# Reshaping a nanobody against a CASTOR ACT domain protein

The surface this nanobody covers, on a CASTOR ACT domain-containing protein from Actinomycetes, combines an exposed strand near the N-terminus, an alanine-rich helix and several acidic side chains. All structures and binding outcomes here come from a prediction model, not from measurement.

Target: MPREYSVTITPQILRVLPGRHAIVAGRPSQGDEVAAFVDAPDDPTTVREARAGEETWRAISSHGSAHGLETAGMTASLLVPLAAADVGVFVTSTSRADLVHVAEAQLDLAVTALTEAGHVVER

Starting nanobody: QVQLQESGGGLVQPGGSLRLSCAASGDLSRFNIVGWYRQAPGHQRELVAVKMNDVFSAYTESVKGRFTISRDNARKMVYLQMNSLKPEDTAVYYCNARRFSSGRGYREPYSYWGQGTQVTVSS

Computed backbone of the complex, before any changes:
């Protein structure tokens, strides 16, 4: 087994999306404005528009950088700086981009970490 | 608290090598993440390398294959070996150590910075 691992951080164009979301256990309910649903067998999870009093999450999208499912290391280039800054994440993806949710309270820290890592972050 | 002090900067010709050192005033093993950042005049501070725990390193693309981060907890040192130096590597280099919060939630990590050491690569 290798004793150490390394990755290269590849700069990307990222955008903070305007939606304010909640990440909640369970399937979507009727009337939810659903942004994503993960139908995991034992832990279904819904991302939907946040309601009053809920912890709010913001999405950061890599839509501004073109990549397909075949490009290695692109998601790691986002997650490493965020992990290094102790930013909690909820990760989803589309067929062409990553969607990384961070808590609203950590958004400024996340943007700073990503910018320092060489990414361009559009607000 | 912890203080960090960088050394090993200086003037070097293109293609040369330098080894930066960062001495910690306390127990370095308490920090989950150590790193090197750099800032050139008129530019935003840039992540150069981070080491997470003792096994995982990440590097900005522009230094791939040329720079190596390491840490020696027994000597309370973080190092950056810089090979094949280029004029664009000219900057003040800062050592950073971060500790994750012990609880769940969105607490900001404890982060400590050195004063910086100048690296100048003459063209």
């Amino acid at each position: 087994m290798p004793r150490e691992y390394s990755v290269t951080i590849t700069p990307q164009i990222l955008r903070v999306l305007p939606g304010r979301h909640a990440i909640v256990a369970g399937r979507p309910s009727q009337g939810d404005e659903v942004a994503a649903f993960v139908d995991a067998p034992d832990d279904p999870t819904t991302v939907r528009e946040a309601r009053a009093g809920e912890e709010t999450w913001r999405a950061i999208s890599s839509h501004g950088s073109a990549h397909g499912l075949e490009t290695a290391g692109m998601t790691a280039s986002l997650l490493v700086p965020l992990a290094a800054a102790d930013v909690g994440v909820f990760v989803t993806s589309t067929s062409r981009a990553d969607l990384v949710h961070v808590a609203e309270a950590q958004l400024d820290l996340a943007v700073t970490a990503l910018t320092e890592a060489g990414h361009v972050v559009e607000r | 608290q912890v203080q960090l002090q960088e050394s090993g900067g200086g003037l070097v010709q293109p293609g040369g090598s330098l080894r930066l050192s960062c001495a910690a005033s306390g127990d370095l093993s308490r920090f989950n993440i150590v790193g090197w950042y750099r800032q050139a005049p008129g530019h935003q501070r840039e992540l150069v390398a981070v080491k997470m725990n003792d096994v995982f390193s990440a590097y900005t693309e522009s230094v791939k294959g040329r720079f190596t981060i390491s840490r020696d907890n027994a000597r309370k040192m973080v190092y950056l070996q810089m090979n094949s130096l280029k004029p664009e590597d000219t900057a003040v280099y800062y050592c950073n150590a971060r500790r994750f919060s012990s609880g769940r939630g969105y607490r900001e990590p404890y982060s400590y910075w050195g004063q910086g050491t100048q690296v100048t690569v003459s063209s």

Numbering is sequential along each chain, not by an antibody scheme. The nanobody's CDR2 pairs backbone to backbone with target Y5, V7 and I9, its CDR3 lies by target D86, and its framework meets target E116. Every substitution is in the nanobody. Each mutant is built on and compared with the reference, the best design so far.

## 1. Y59F/Y106F

Y59F/Y106F leaves predicted affinity about the same, so the reference stays. In CDR2, F59 keeps the backbone hydrogen bonds to target V7 and I9. In CDR3, F106 loses the hydrogen bond to target E55 and only grazes Q106. Neither tyrosine hydroxyl seems essential.

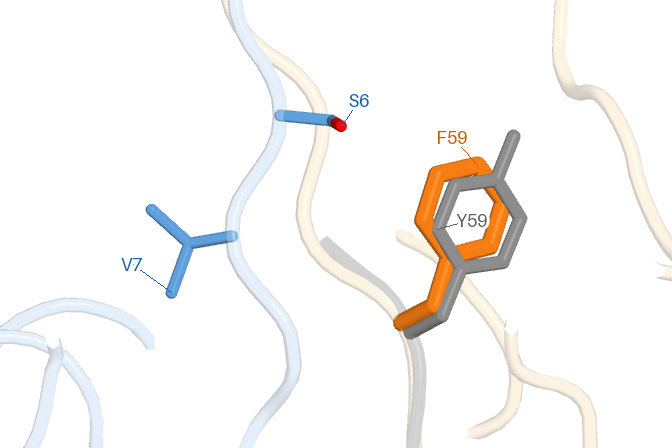
Y59F beside target S6 and V7, with the old side chain gray, the new one orange and target residues blue. Each close-up shows one of several predicted models, with close polar atoms joined by dashes; some don't hold up in repeat predictions, and the text doesn't count them.

## 2. F56L/S102G

F56L/S102G is predicted to improve binding and becomes the reference. In CDR2, F56 touched target Y5, V7 and V80, whereas leucine keeps only Y5. Nearby, nanobody M52 gains contact with target A84, so a smaller side chain may let CDR2 settle against the helix. G102 in CDR3 brushes target D86 and could also contribute.

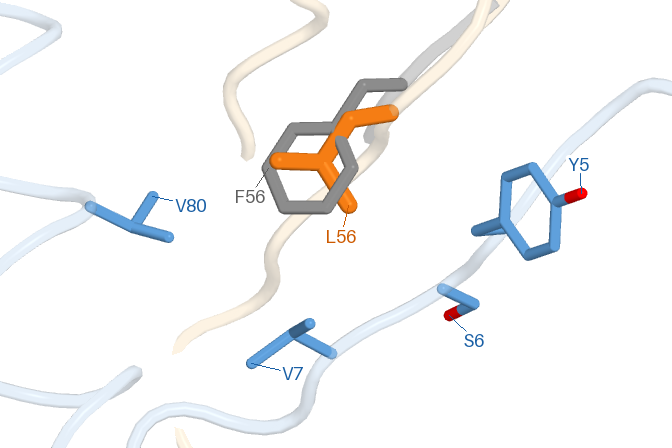
F56L with target Y5, S6, V7 and V80.

## 3. L56F/G105W

L56F/G105W comes out behind in the prediction. Phenylalanine regains target V7 and V80, but nanobody M52 loses A84, mirroring the previous mutant. Extra contacts at one position may cost a neighbor its fit, though W105 in CDR3, which finds no partner, could be responsible too.

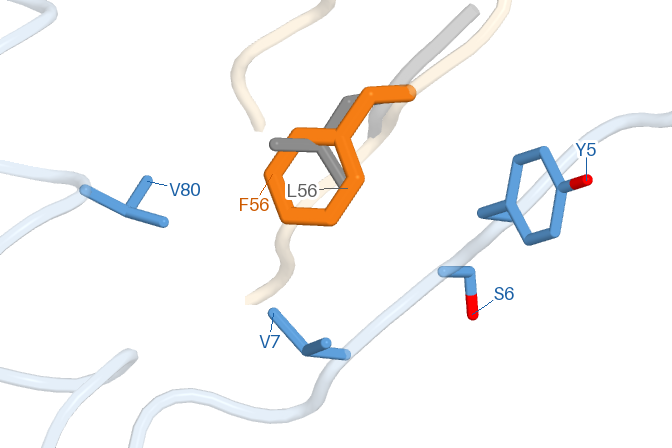
L56F with target Y5, S6, V7 and V80.

## 4. N53S/Y106S

With N53S/Y106S, predicted affinity rises, and both substitutions are kept. Neither position holds a stable contact before or after; CDR3's Y106 had already let go of the target. The effect looks indirect: nanobody M52 reaches target V80 and R98 forms a salt bridge with E116, while K51 releases target E4.

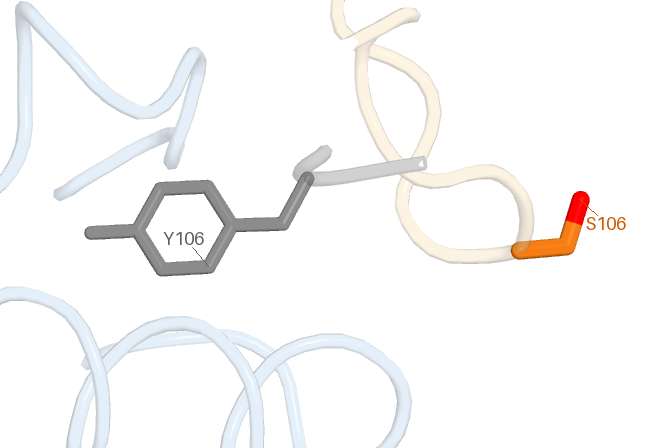
Y106S, with the old binder laid onto the new pose and no target residue near enough to draw.

## 5. L56Y/P109Q

L56Y/P109Q brings a large predicted loss. Y56 still meets target Y5, but nanobody M52 loses V80. In CDR3, P109 rested against target D86 and L109; glutamine trades both for a hydrogen bond to the A85 backbone. Proline's rigid, nonpolar ring may suit this spot, although tyrosine's bulk could share the blame.

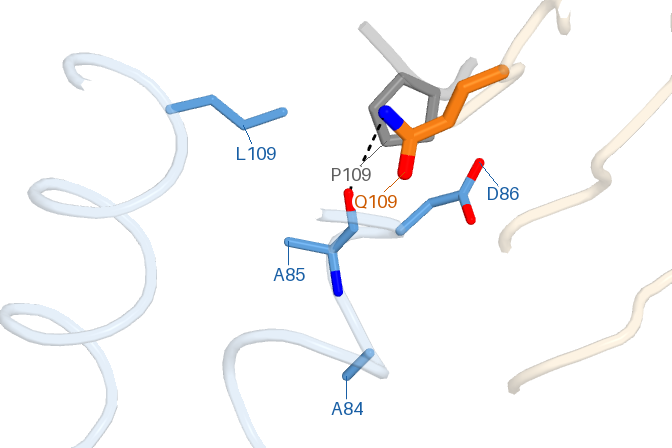
P109Q with target A84, A85, D86 and L109.

## 6. R98Y/S101F

R98Y/S101F is much less likely to bind, by the model. In CDR3, tyrosine gives up the salt bridge with target E116 for contacts with A85 and D86, and F101 loses serine's backbone hydrogen bond to D86. Aromatic rings appear to be poor replacements for polar residues beside these acids.

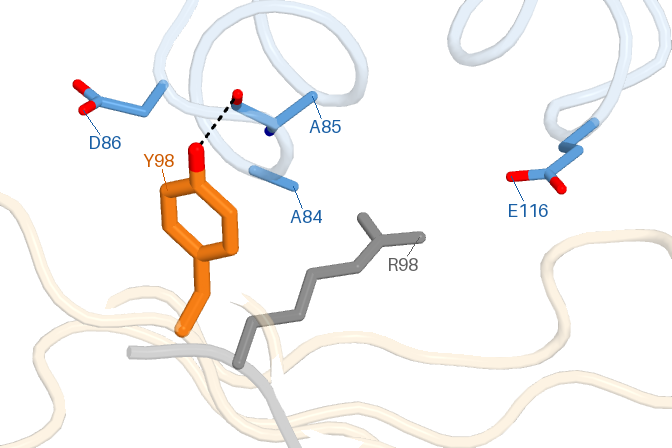
R98Y with target A84, A85, D86 and E116.

## 7. V55F/Y59T

V55F/Y59T comes out level in the prediction and is not kept. F55 adds contact with target P2 and T59 loses S6, but both CDR2 positions retain their backbone hydrogen bonds. Strand pairing uses main-chain atoms, which probably explains the tolerance.

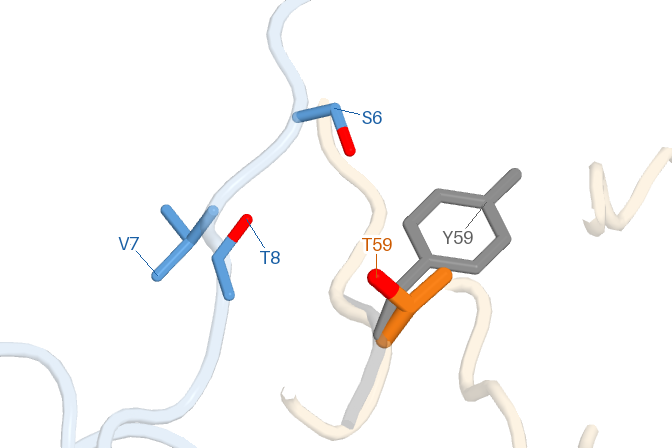
Y59T with target S6, V7 and T8.

## 8. L56E/F100S

Predicted affinity falls sharply with L56E/F100S. Glutamate hardly reaches target Y5 and brings a charge to a nonpolar patch. In CDR3, F100 covered target A84 and D86, while serine offers only a hydrogen bond to D86. That bond apparently cannot make up for the nonpolar contact lost at the two sites.

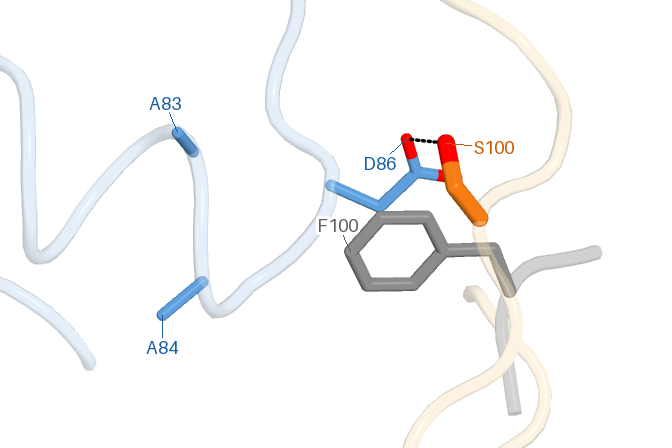
F100S with target A83, A84 and D86.

## 9. M52I/G103Y

M52I/G103Y is predicted to impair binding. Methionine lay across target V80, A83 and A84, which isoleucine only skims, perhaps because it branches close to the backbone. In CDR3, Y103 loses even glycine's faint contacts with target D86 and Q106.

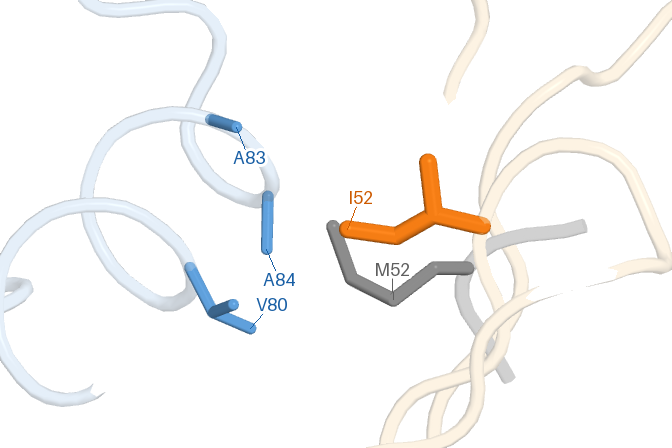
M52I with target V80, A83 and A84.

## 10. L56M/F100K

L56M/F100K gives a predicted loss. Methionine preserves the contact with target Y5, so lysine is the likelier cause. It abandons target A84 and forms no lasting salt bridge with D86: a nearby opposite charge does not guarantee a pairing.

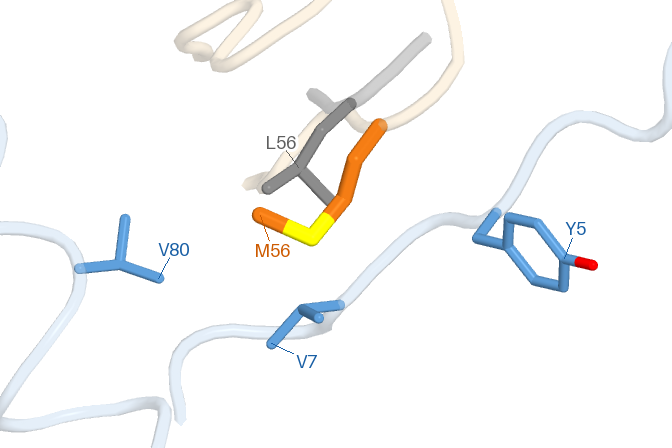
L56M with target Y5, V7 and V80.

## 11. I33V/E108V

I33V/E108V comes out ahead in the prediction and becomes the reference. In CDR1, valine touches target A84 as isoleucine did; in CDR3, V108 loses glutamate's marginal contact with target L109. Nanobody S101 gains a hydrogen bond to D86, while R98's salt bridge with E116 disappears. Removing a negative charge near an acidic surface may help, but the contacts do not settle the cause.

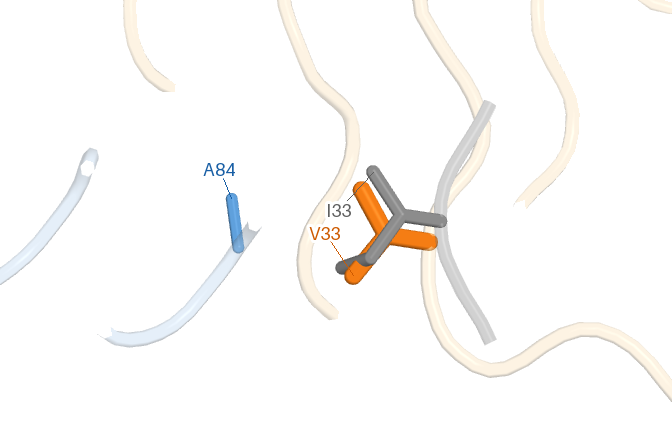
I33V with target A84.

## 12. M52L/D54E

M52L/D54E makes no appreciable difference to predicted binding, and the reference stands. Unlike isoleucine, leucine maintains contact with target V80, A83 and A84, plausibly because it branches farther out. Its CDR2 neighbor at position 54 stays at the fringe of target E4.

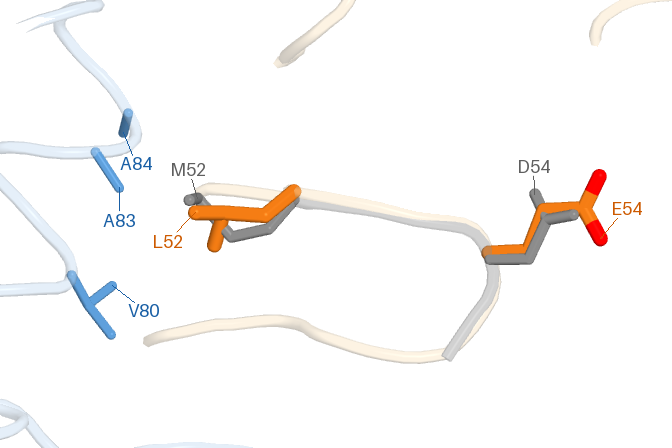
M52L/D54E with target V80, A83 and A84.

## 13. L56G/A58V

L56G/A58V lowers predicted affinity. Glycine leaves target Y5 almost uncovered. V58, also in CDR2, keeps I9 but swaps V7 for V80, which nanobody M52 loses. The nonpolar cluster between strand and helix seems sensitive to where its bulk sits.

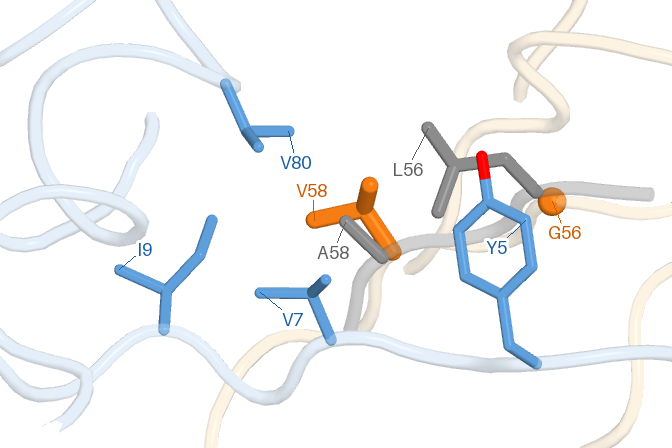
L56G/A58V with target Y5, V7, I9 and V80.

## 14. F100M/R107Y

F100M/R107Y is less likely to bind, by the model. Methionine keeps target D86 but misses A84. Further along CDR3, tyrosine lies against target A105 and Q106, forfeiting arginine's salt bridge with E55 and its backbone hydrogen bond to Q106. Either loss could explain the result.

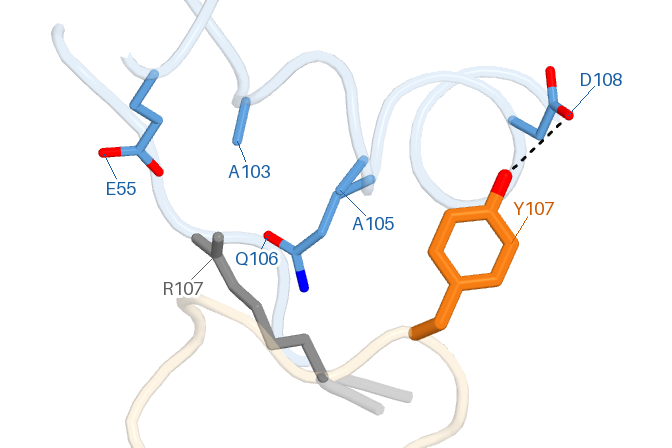
R107Y with target E55, A103, A105, Q106 and D108.

## 15. L56R/F100H

L56R/F100H is predicted to impair binding severely. The model cannot place the nanobody reliably, so there are no new contacts to read. Polar groups replace the nonpolar contacts with target Y5 and A84, which may undermine both CDR2 and CDR3.

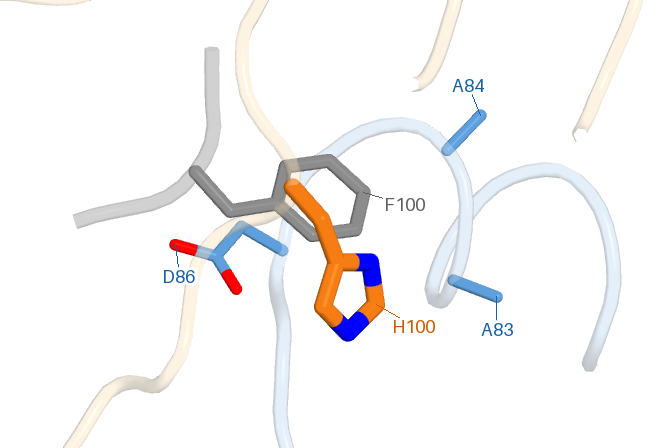
F100H laid onto the earlier design's pose, with target A83, A84 and D86.

## 16. V55I/F100Q

With V55I/F100Q, predicted affinity falls. I55 retains its backbone pairing and adds contact with target R3 and Y5. Glutamine reaches target D86 but not A84, and nanobody S101 loses a hydrogen bond to D86. Since position 55 tolerated phenylalanine, suspicion rests on F100Q.

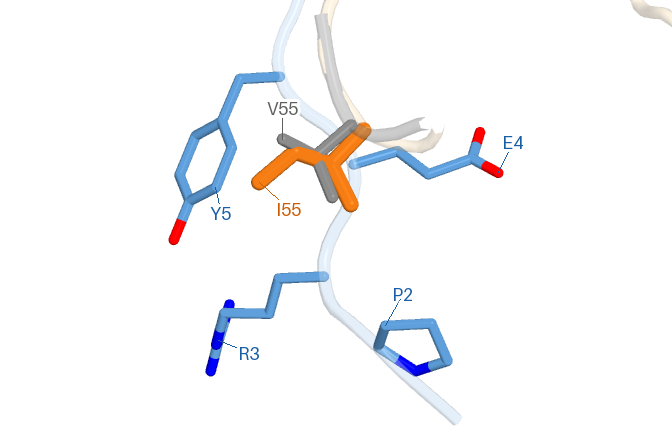
V55I with target P2, R3, E4 and Y5.

## 17. M52S/F100P

M52S/F100P falls far behind in the prediction. Serine is apparently too short to reach target V80, A83 and A84. Proline scarcely meets D86, and nanobody S101 loses its hydrogen bonds there, suggesting a distorted CDR3.

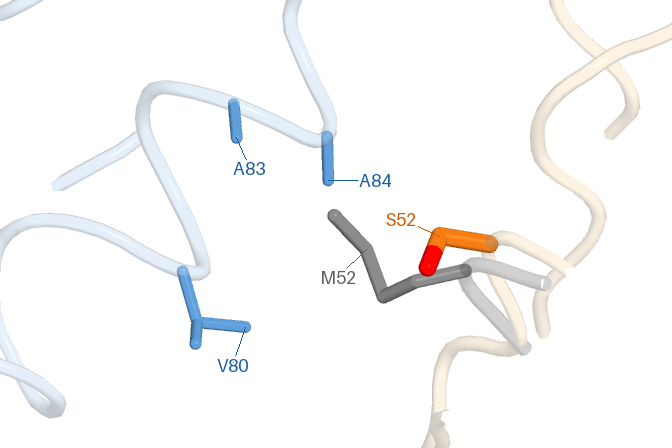
M52S with target V80, A83 and A84.

## 18. L56R/S101L

L56R/S101L produces a large predicted loss, again without a dependable binding position. Both mutants carrying R56 behave this way, which suggests that its long, charged side chain fits poorly by target Y5. Leucine also removes the hydroxyl that S101 offered target D86.

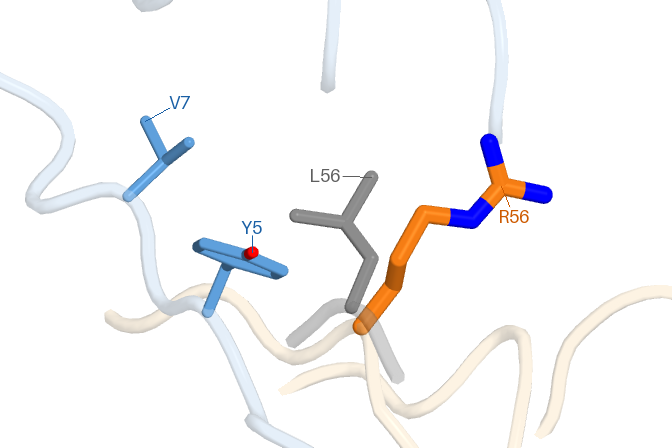
L56R laid onto the earlier design's pose, with target Y5 and V7.

## What this target wants

The best design is mutant 11, which carries I33V, N53S, F56L, S102G, Y106S and E108V. It is far more likely to bind than the starting nanobody, by the model, and its interface is predicted with confidence.

Final nanobody: QVQLQESGGGLVQPGGSLRLSCAASGDLSRFNVVGWYRQAPGHQRELVAVKMSDVLSAYTESVKGRFTISRDNARKMVYLQMNSLKPEDTAVYYCNARRFSGGRGSRVPYSYWGQGTQVTVSS

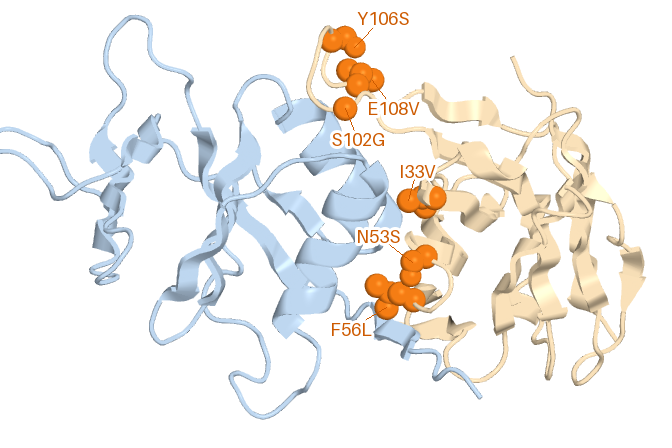
The final complex, with the target pale blue, the nanobody pale orange and side chains that differ from the start as orange spheres.

Substitutions came in pairs, so preferences at single positions are inferences. The predictions favor an intact CDR2 backbone pairing with target Y5, V7 and I9, with latitude in the side chains at nanobody positions 55 and 59. Framework R45, Y37 and L47 hold target E116, and E61 and K64 meet T8, though none was varied.

Along the target's strand and helix, the predictions favor nonpolar residues of fitting size: leucine at nanobody position 56, alanine at 58, methionine or leucine at 52 and valine at 33. In CDR3, they favor F100 spanning target A84 and D86, S101 hydrogen-bonding to D86, P109 against D86 and L109, and R107 paired with E55. R98 is worth keeping, although its salt bridge appears dispensable; it ends up bonded to the target A84 backbone.

The changes to avoid are charge, aromatic bulk or glycine at 56, isoleucine or serine at 52, large nonpolar residues at 101, and replacing F100, where every alternative tried came with a predicted loss.